A surface that mixes greasy side chains with charged and polar ones poses a chemical problem: a binder must cover the first kind without stranding the second away from water. On this glutaredoxin from Gammaproteobacteria, the site spans a helix, neighboring strands and their loops. The binder is a nanobody.

Target: MSEIIIYAKDYCPYCKTAKALMKSLNWQFHEIDVTHNATAFAEMVSLSQRKTVPQIFIKGEHIGGCDDFKAYLKQRGALSVSGDE

Starting nanobody: QVQLVESGGGLVQAGGSLRLSCGASGTDFSTYAMGWYRQASGKQRELVASINDKGGTLYADSVKGRFTISRDNAKNTVYLQMNSLKPEDTAVYYCKAYKIGRSGLLGYWGQGTQVTVSS

Predicted complex (target, then binder):
Amino acid sequence: MSEIIIYAKDYCPYCKTAKALMKSLNWQFHEIDVTHNATAFAEMVSLSQRKTVPQIFIKGEHIGGCDDFKAYLKQRGALSVSGDE
Amino acid sequence: QVQLVESGGGLVQAGGSLRLSCGASGTDFSTYAMGWYRQASGKQRELVASINDKGGTLYADSVKGRFTISRDNAKNTVYLQMNSLKPEDTAVYYCKAYKIGRSGLLGYWGQGTQVTVSS
């Protein structure tokens, strides 16, 4: 099981950005596609109390969306590329 | 690990009420989100109501105002109060416990209880 869970939709630019950051860090993640899955979307809302994508969880902690993930990376010193944000 | 047992289903006339219970064992239930799902014959299983570990609730539009989810962490039990029942509420009702743990998504299902609403 992956320590990183991302809820995402098709054609979501913020979802693509978050996944690209994870890939650039060589981080493994499990993606849950909620585009056409109303049950998975409702579970995302229940777990995160948010209705937007992406929603990211790391080691069971709700990190939030893309902007929250970027902030999480900056706090850990993991986001070192110019033009972050 | 987690065992979930539903009870309270049965046959009821339209307009009536039922209260479903889901008893959980095998873990600290208070850290889980809990949900009631239903599956009518020939249809996909759908979320009816959920209550997270902080007490936040979510309802399907089709049951808002009629159904109420609640939890009693001391009794390790989640409830679904179903009022103003309609024939379209006929389904097998399942309890689910779920959370995102350190190593990923955890989910446990009960075996289900039949609710039949007659006209």
């Amino acid at each position: 099981m992956s320590e990183i869970i991302i809820y995402a939709k098709d054609y979501c630019p913020y979802c693509k950005t978050a996944k690209a950051l994870m890939k650039s860090l060589n981080w493994q993640f499990h993606e849950i596609d909620v585009t056409h899955n109303a049950t998975a979307f409702a579970e995302m809302v229940s777990l995160s109390q948010r209705k937007t994508v992406p929603q990211i969880f790391i080691k069971g902690e709700h990190i939030g969306g893309c902007d929250d993930f970027k902030a999480y990376l900056k706090q850990r010193g993991a986001l070192s590329v110019s033009g972050d944000e | 690990q987690v065992q979930l047992v539903e009870s309270g289903g049965g046959l009821v006339q339209a307009g009536g009420s039922l209260r479903l219970s889901c008893g959980a064992s095998g873990t600290d239930f208070s850290t889980y989100a809990m949900g009631w799902y239903r599956q009518a014959s020939g249809k996909q299983r759908e979320l009816v109501a959920s209550i997270n570990d902080k007490g936040g609730t979510l309802y399907a539009d089709s049951v808002k105002g009629r159904f109420t989810i609640s939890r009693d962490n001391a009794k390790n039990t989640v409830y679904l109060q179903m009022n103003s029942l309609k024939p379209e509420d006929t389904a097998v009702y399942y309890c689910k416990a779920y959370k995102i743990g350190r190593s990923g998504l955890l989910g446990y299902w009960g075996q289900g209880t039949q609710v039949t609403v007659s006209s």

Structures and outcomes alike are computed, not measured. Numbering is sequential along each chain, and residues are the binder's unless assigned to the target. Each variant is compared with the working design, the best so far.

## Positions 52 and 105

Problem: N52 in CDR2 hydrogen-bonds to the backbone of target S46, while L105 in CDR3 grazes target I5, Y7, I32 and L47. Does N52→G + L105→I affect predicted binding?

Solution: Yes, it weakens it greatly. No reliable pose emerges. Glycine forfeits the side-chain hydrogen bond, but either mutation could be responsible.

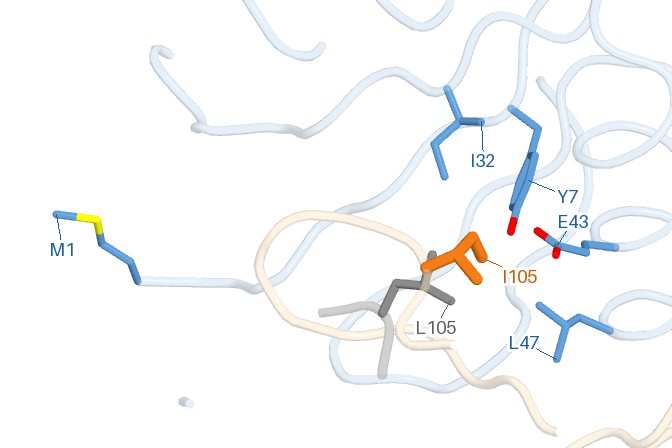
L105→I near target Y7, I32 and L47, with the old side chain gray, the new one orange and the target blue. Each close-up shows one of several predicted models, with close polar atoms joined by dashes; only those that persist from model to model count as bonds in the text.

## Positions 98 and 105

Problem: Y98 in CDR3 rests against target E43, S46 and L47, hydrogen-bonding to S46, and L105 makes glancing contact. Is Y98→P + L105→W bad news for binding?

Solution: Yes, very bad, in the prediction. The binder has no dependable placement. Proline may distort the loop, or tryptophan may crowd it.

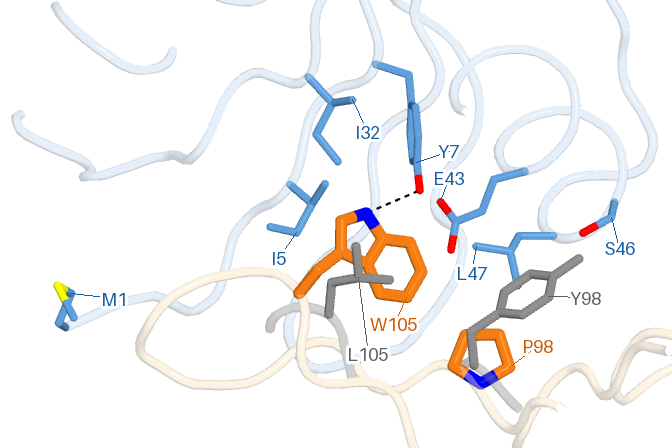
Y98→P + L105→W near target Y7, E43, S46 and L47.

## Position 107

Problem: G107 in CDR3 has no lasting target contact. What is the expected effect of G107→E?

Solution: It is expected to enhance binding, and joins the working design. S103 gains a backbone hydrogen bond with target S2, but I100 loses contact with target Y7, and E107 sits near the like-charged target E43. These contacts do not clearly explain the gain.

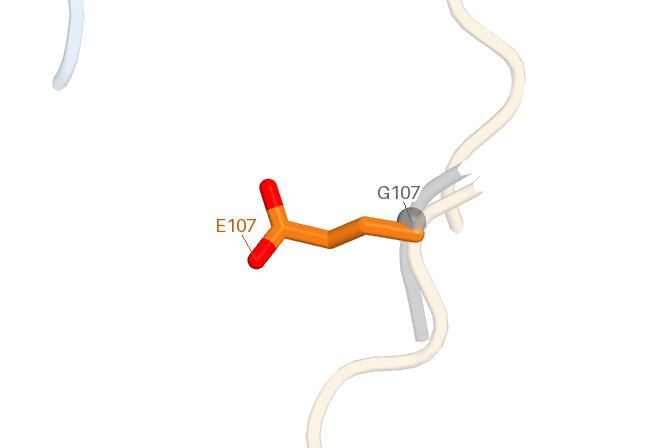
G107→E, with no target residue close enough to draw.

## Position 100

Problem: I100 in CDR3 nestles against target I5, L47 and F57. Would I100→L make a poorer binder?

Solution: Yes, a far poorer one is predicted, with no convincing pose. Leucine is the same size but branches farther from the backbone, so shape probably matters on this hydrophobic patch.

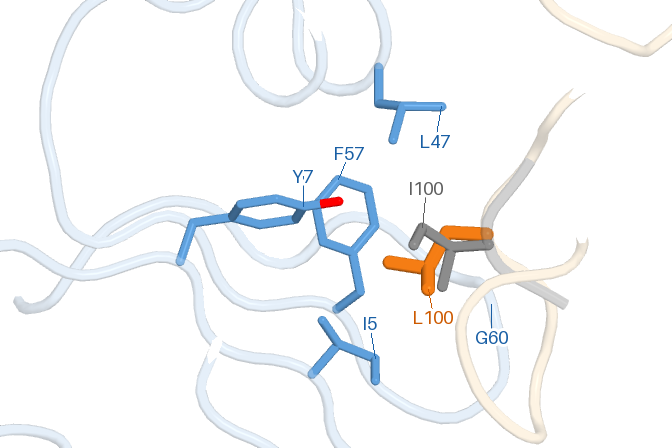
I100→L laid onto the earlier pose, near target I5, L47 and F57.

## Position 33

Problem: A33 in CDR1 brushes target S46 and L47. Does the A33→R variant bind less well?

Solution: Yes, much less well, as modelled. Its position on the target becomes uncertain. There may be no room for a long, charged side chain.

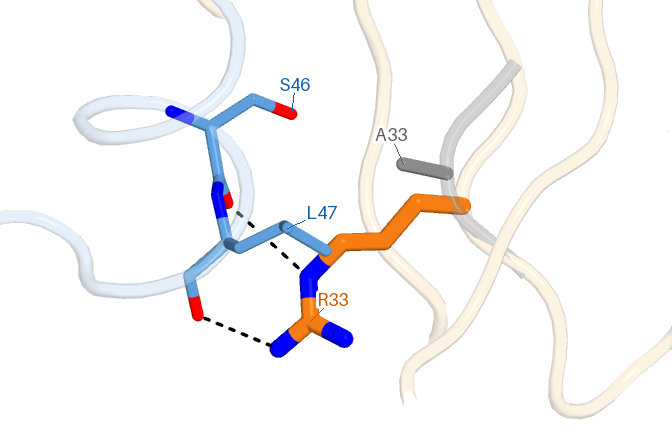
A33→R near target S46 and L47.

## Position 103

Problem: S103 in CDR3 shares a backbone hydrogen bond with target S2. Does S103→H do anything to binding?

Solution: Not really; it is predicted to be neutral, and serine stays. Histidine leans on target M1 in place of that bond, perhaps an even trade.

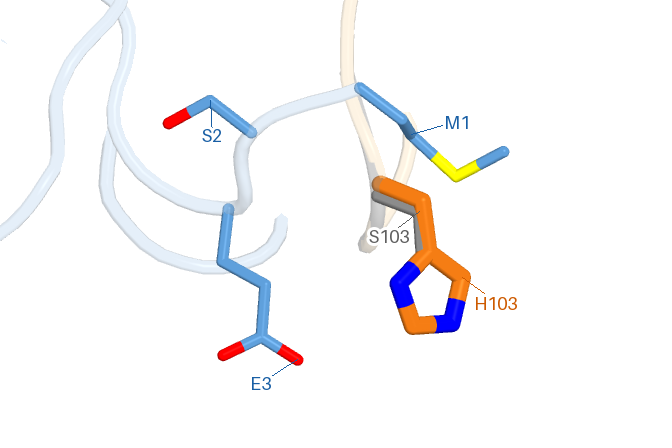
S103→H near target M1, S2 and E3.

## Position 50

Problem: S50 in CDR2 now only skims target S46. Is S50→R bad news?

Solution: Yes, predicted binding falls sharply. No trustworthy pose remains. Arginine probably needs more space than exists beside the target helix.

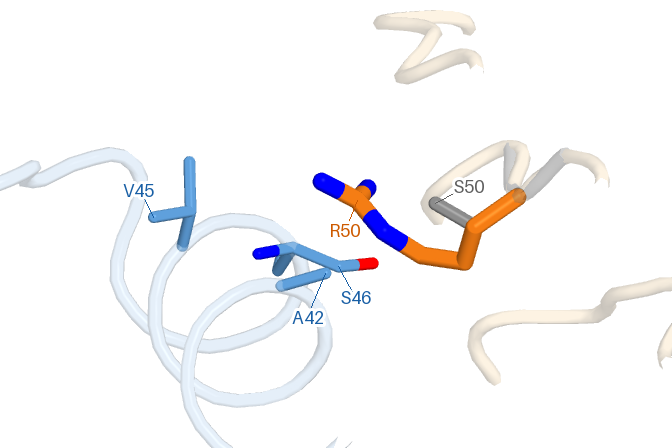
S50→R laid onto the earlier pose, near target A42, V45 and S46.

## Positions 50 and 103

Problem: S50 lightly touches target S46, and S103 bonds to the backbone of target S2. What should we expect from S50→E + S103→Y?

Solution: Binding is expected to diminish greatly. The complex again has no reliable arrangement. Since position 103 tolerates histidine, suspicion falls on the larger, charged residue at 50, though neither mutation is isolated.

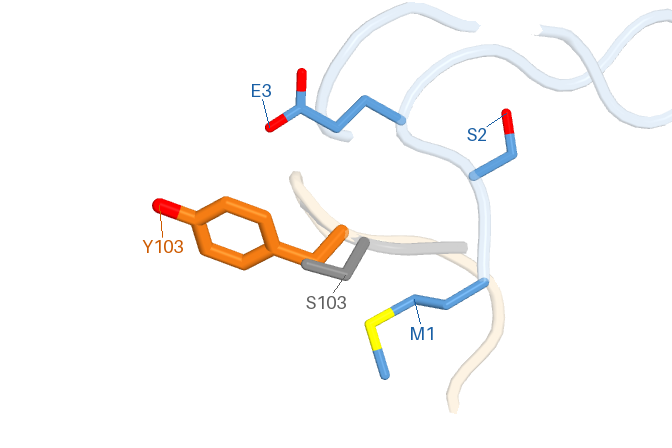
S103→Y laid onto the earlier pose, near target M1, S2 and E3.

## Position 101

Problem: G101 in CDR3 makes a backbone hydrogen bond with target G60. Would G101→T leave a poorer binder?

Solution: Yes, far poorer by prediction. That bond survives, but G104 loses its backbone bond with target S2. The loop may need a conformation that glycine reaches more easily than branched threonine.

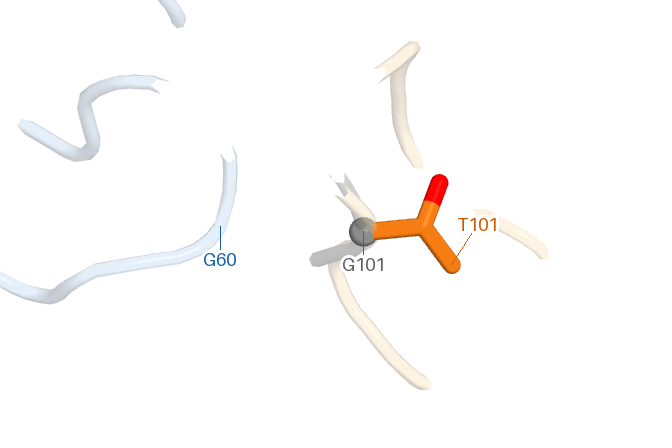
G101→T near target G60.

## Position 54

Problem: K54 in CDR2 just reaches target Q49. Does the K54→T variant bind less well?

Solution: Yes, it is computed to bind much less well. Threonine holds no steady contact, and the pose shifts. Losing so faint a contact hardly explains so large an effect.

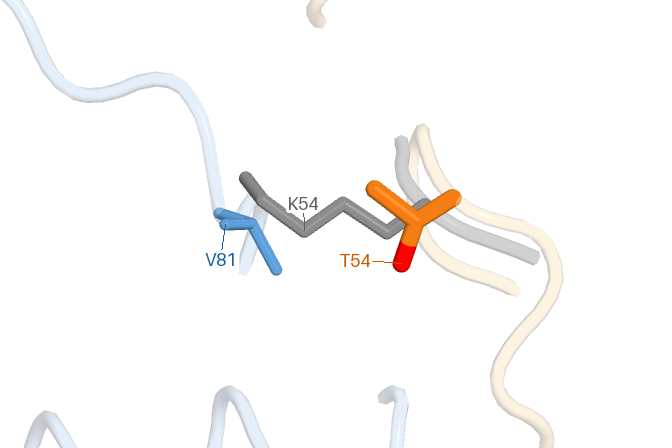
K54→T near target V81, with the old binder laid onto the new pose.

## Positions 52 and 100

Problem: N52 bonds to the backbone of target S46, and I100 covers target I5, L47 and F57. Does N52→I + I100→Y change binding?

Solution: Yes, it is predicted to weaken it severely. No credible pose is found. Isoleucine's side chain cannot hydrogen-bond, and tyrosine may overfill the hydrophobic patch; either could suffice.

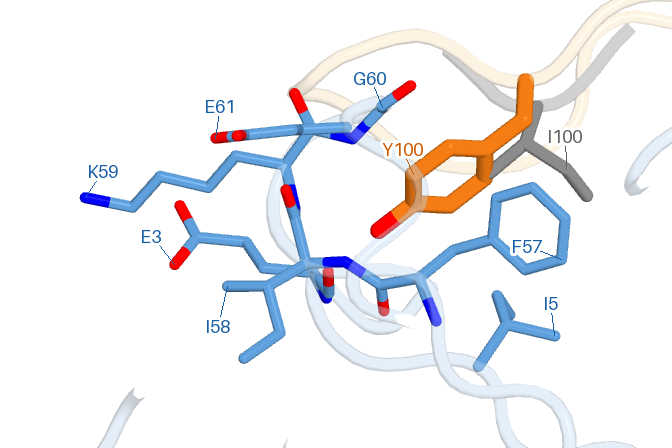
I100→Y laid onto the earlier pose, near target I5, F57 and G60.

## Positions 33 and 98

Problem: A33 grazes target S46 and L47, while Y98 lies against both and target E43. Is A33→E + Y98→K bad news?

Solution: Yes, very bad for predicted binding. The pose becomes unreliable. Lysine might pair with target E43, but losing the ring and adding two charges near target L47 plausibly costs more.

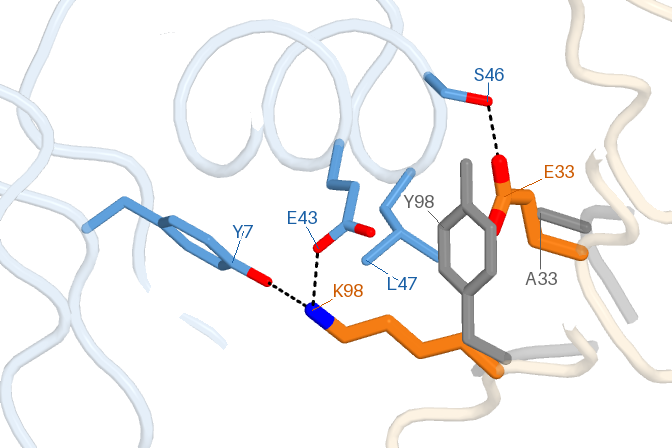
A33→E + Y98→K near target E43, S46 and L47.

## Positions 58 and 98

Problem: L58 in CDR2 contacts target A42 and V45, and Y98 both packs against the helix and hydrogen-bonds to target S46. What is the expected effect of L58→I + Y98→F?

Solution: It is expected to enhance binding, and both mutations are kept. F98 retains the ring's contacts without the hydrogen bond. Target S46 now bonds to S50 and packs against N52 and I58. A snugger fit around that serine may explain the gain, which belongs to the pair.

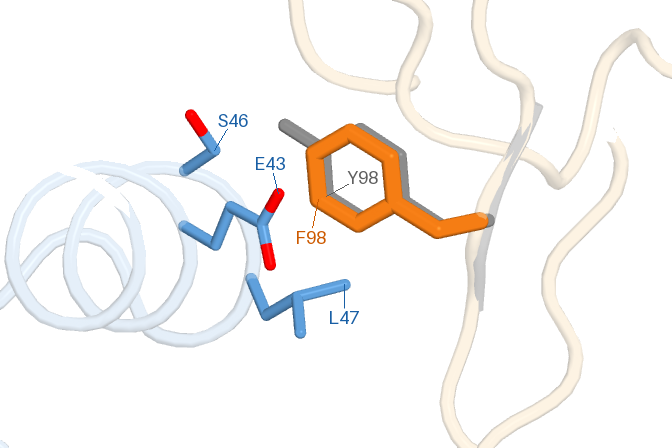
Y98→F near target E43, S46 and L47.

## Position 53

Problem: D53 in CDR2 makes no consistent target contact. Would D53→S make a poorer binder?

Solution: No, it is predicted to be about as good, and aspartate stays. Serine makes no steady contact either. G104 loses its bond with target S2, suggesting that this loss alone does not explain the G101→T result.

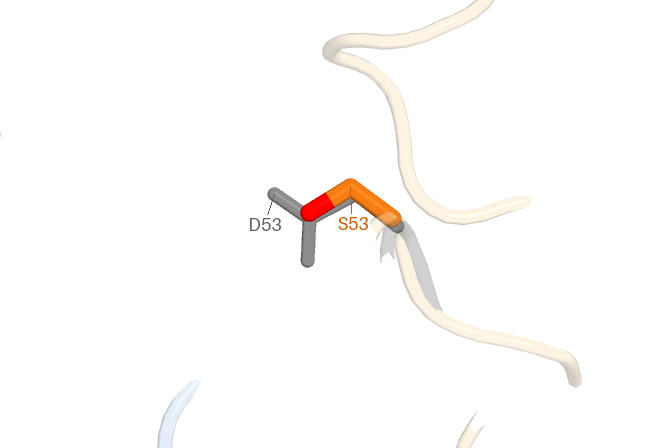
D53→S, with no target residue close enough to draw.

## Positions 100 and 105

Problem: I100 sits on target I5, L47 and F57, with L105 skimming the same patch. Does the I100→L + L105→G variant bind less well?

Solution: Yes, far less well in the model, with no dependable pose. I100→L does this alone, so we learn little about glycine at 105.

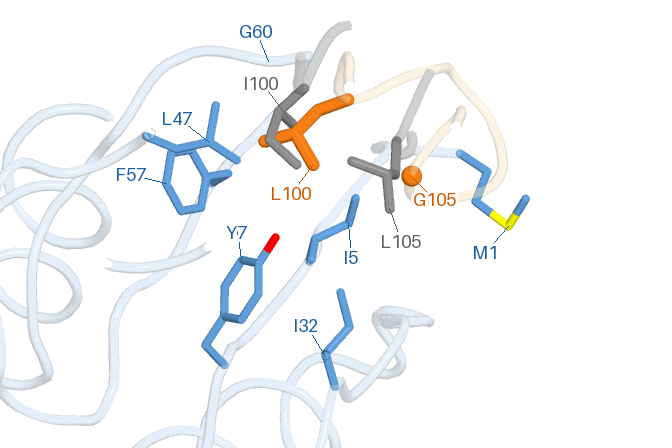
I100→L + L105→G near target I5, Y7, L47 and F57.

## Positions 56 and 58

Problem: G56 in CDR2 has no steady contact, while I58 touches target A42, V45 and S46. Does G56→N + I58→V do anything to binding?

Solution: Yes, it is predicted to strengthen it, and both are carried forward. N56 brushes target Q49. V58 keeps target A42 and V45 but releases S46, and the binder's framework L47 gains contact with target A42. The smaller valine may let the framework settle closer, though neither mutation is tested alone.

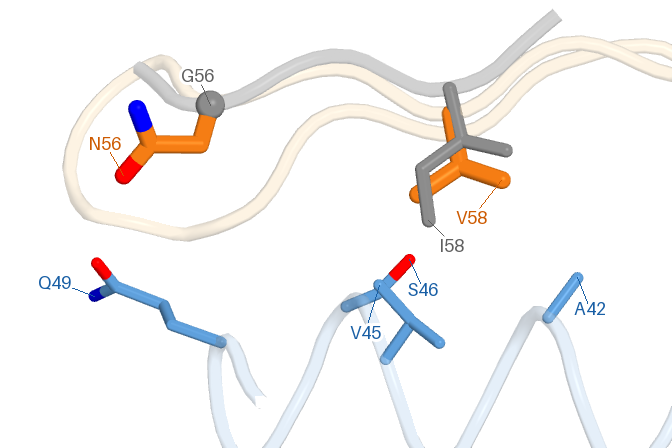
G56→N + I58→V near target A42, V45, S46 and Q49.

## The resulting design

The best design carries G56→N + L58→V + Y98→F + G107→E. It is predicted to bind far better than the start, with a confidently modelled interface.

Final nanobody: QVQLVESGGGLVQAGGSLRLSCGASGTDFSTYAMGWYRQASGKQRELVASINDKGNTVYADSVKGRFTISRDNAKNTVYLQMNSLKPEDTAVYYCKAFKIGRSGLLEYWGQGTQVTVSS

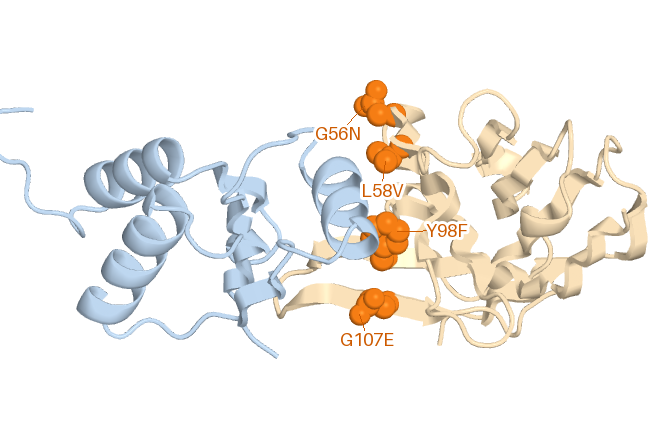
The final complex, with the target pale blue, the binder pale orange and side chains that differ from the start as orange spheres.

## What this target wants

On the hydrophobic patch of target I5, Y7, L47 and F57, the predictions favor isoleucine at 100, even over leucine. Beside it they favor glycine at 101, whose backbone bonds to target G60, while 103 is more forgiving.

Along the target helix, the favored design has an aromatic ring at 98, with no need for a hydroxyl, and a compact hydrophobic residue at 58. S50 and N52 hydrogen-bond to target S46. Target E43 takes a salt bridge from K96 and a hydrogen bond from Y37, neither varied here.

The predictions argue against long, charged side chains at 33 and 50. They also favor keeping K54 and adding E107, for reasons the contacts leave unclear. Replacing N52 or L105 fares poorly, but only alongside other mutations, so their individual importance remains open.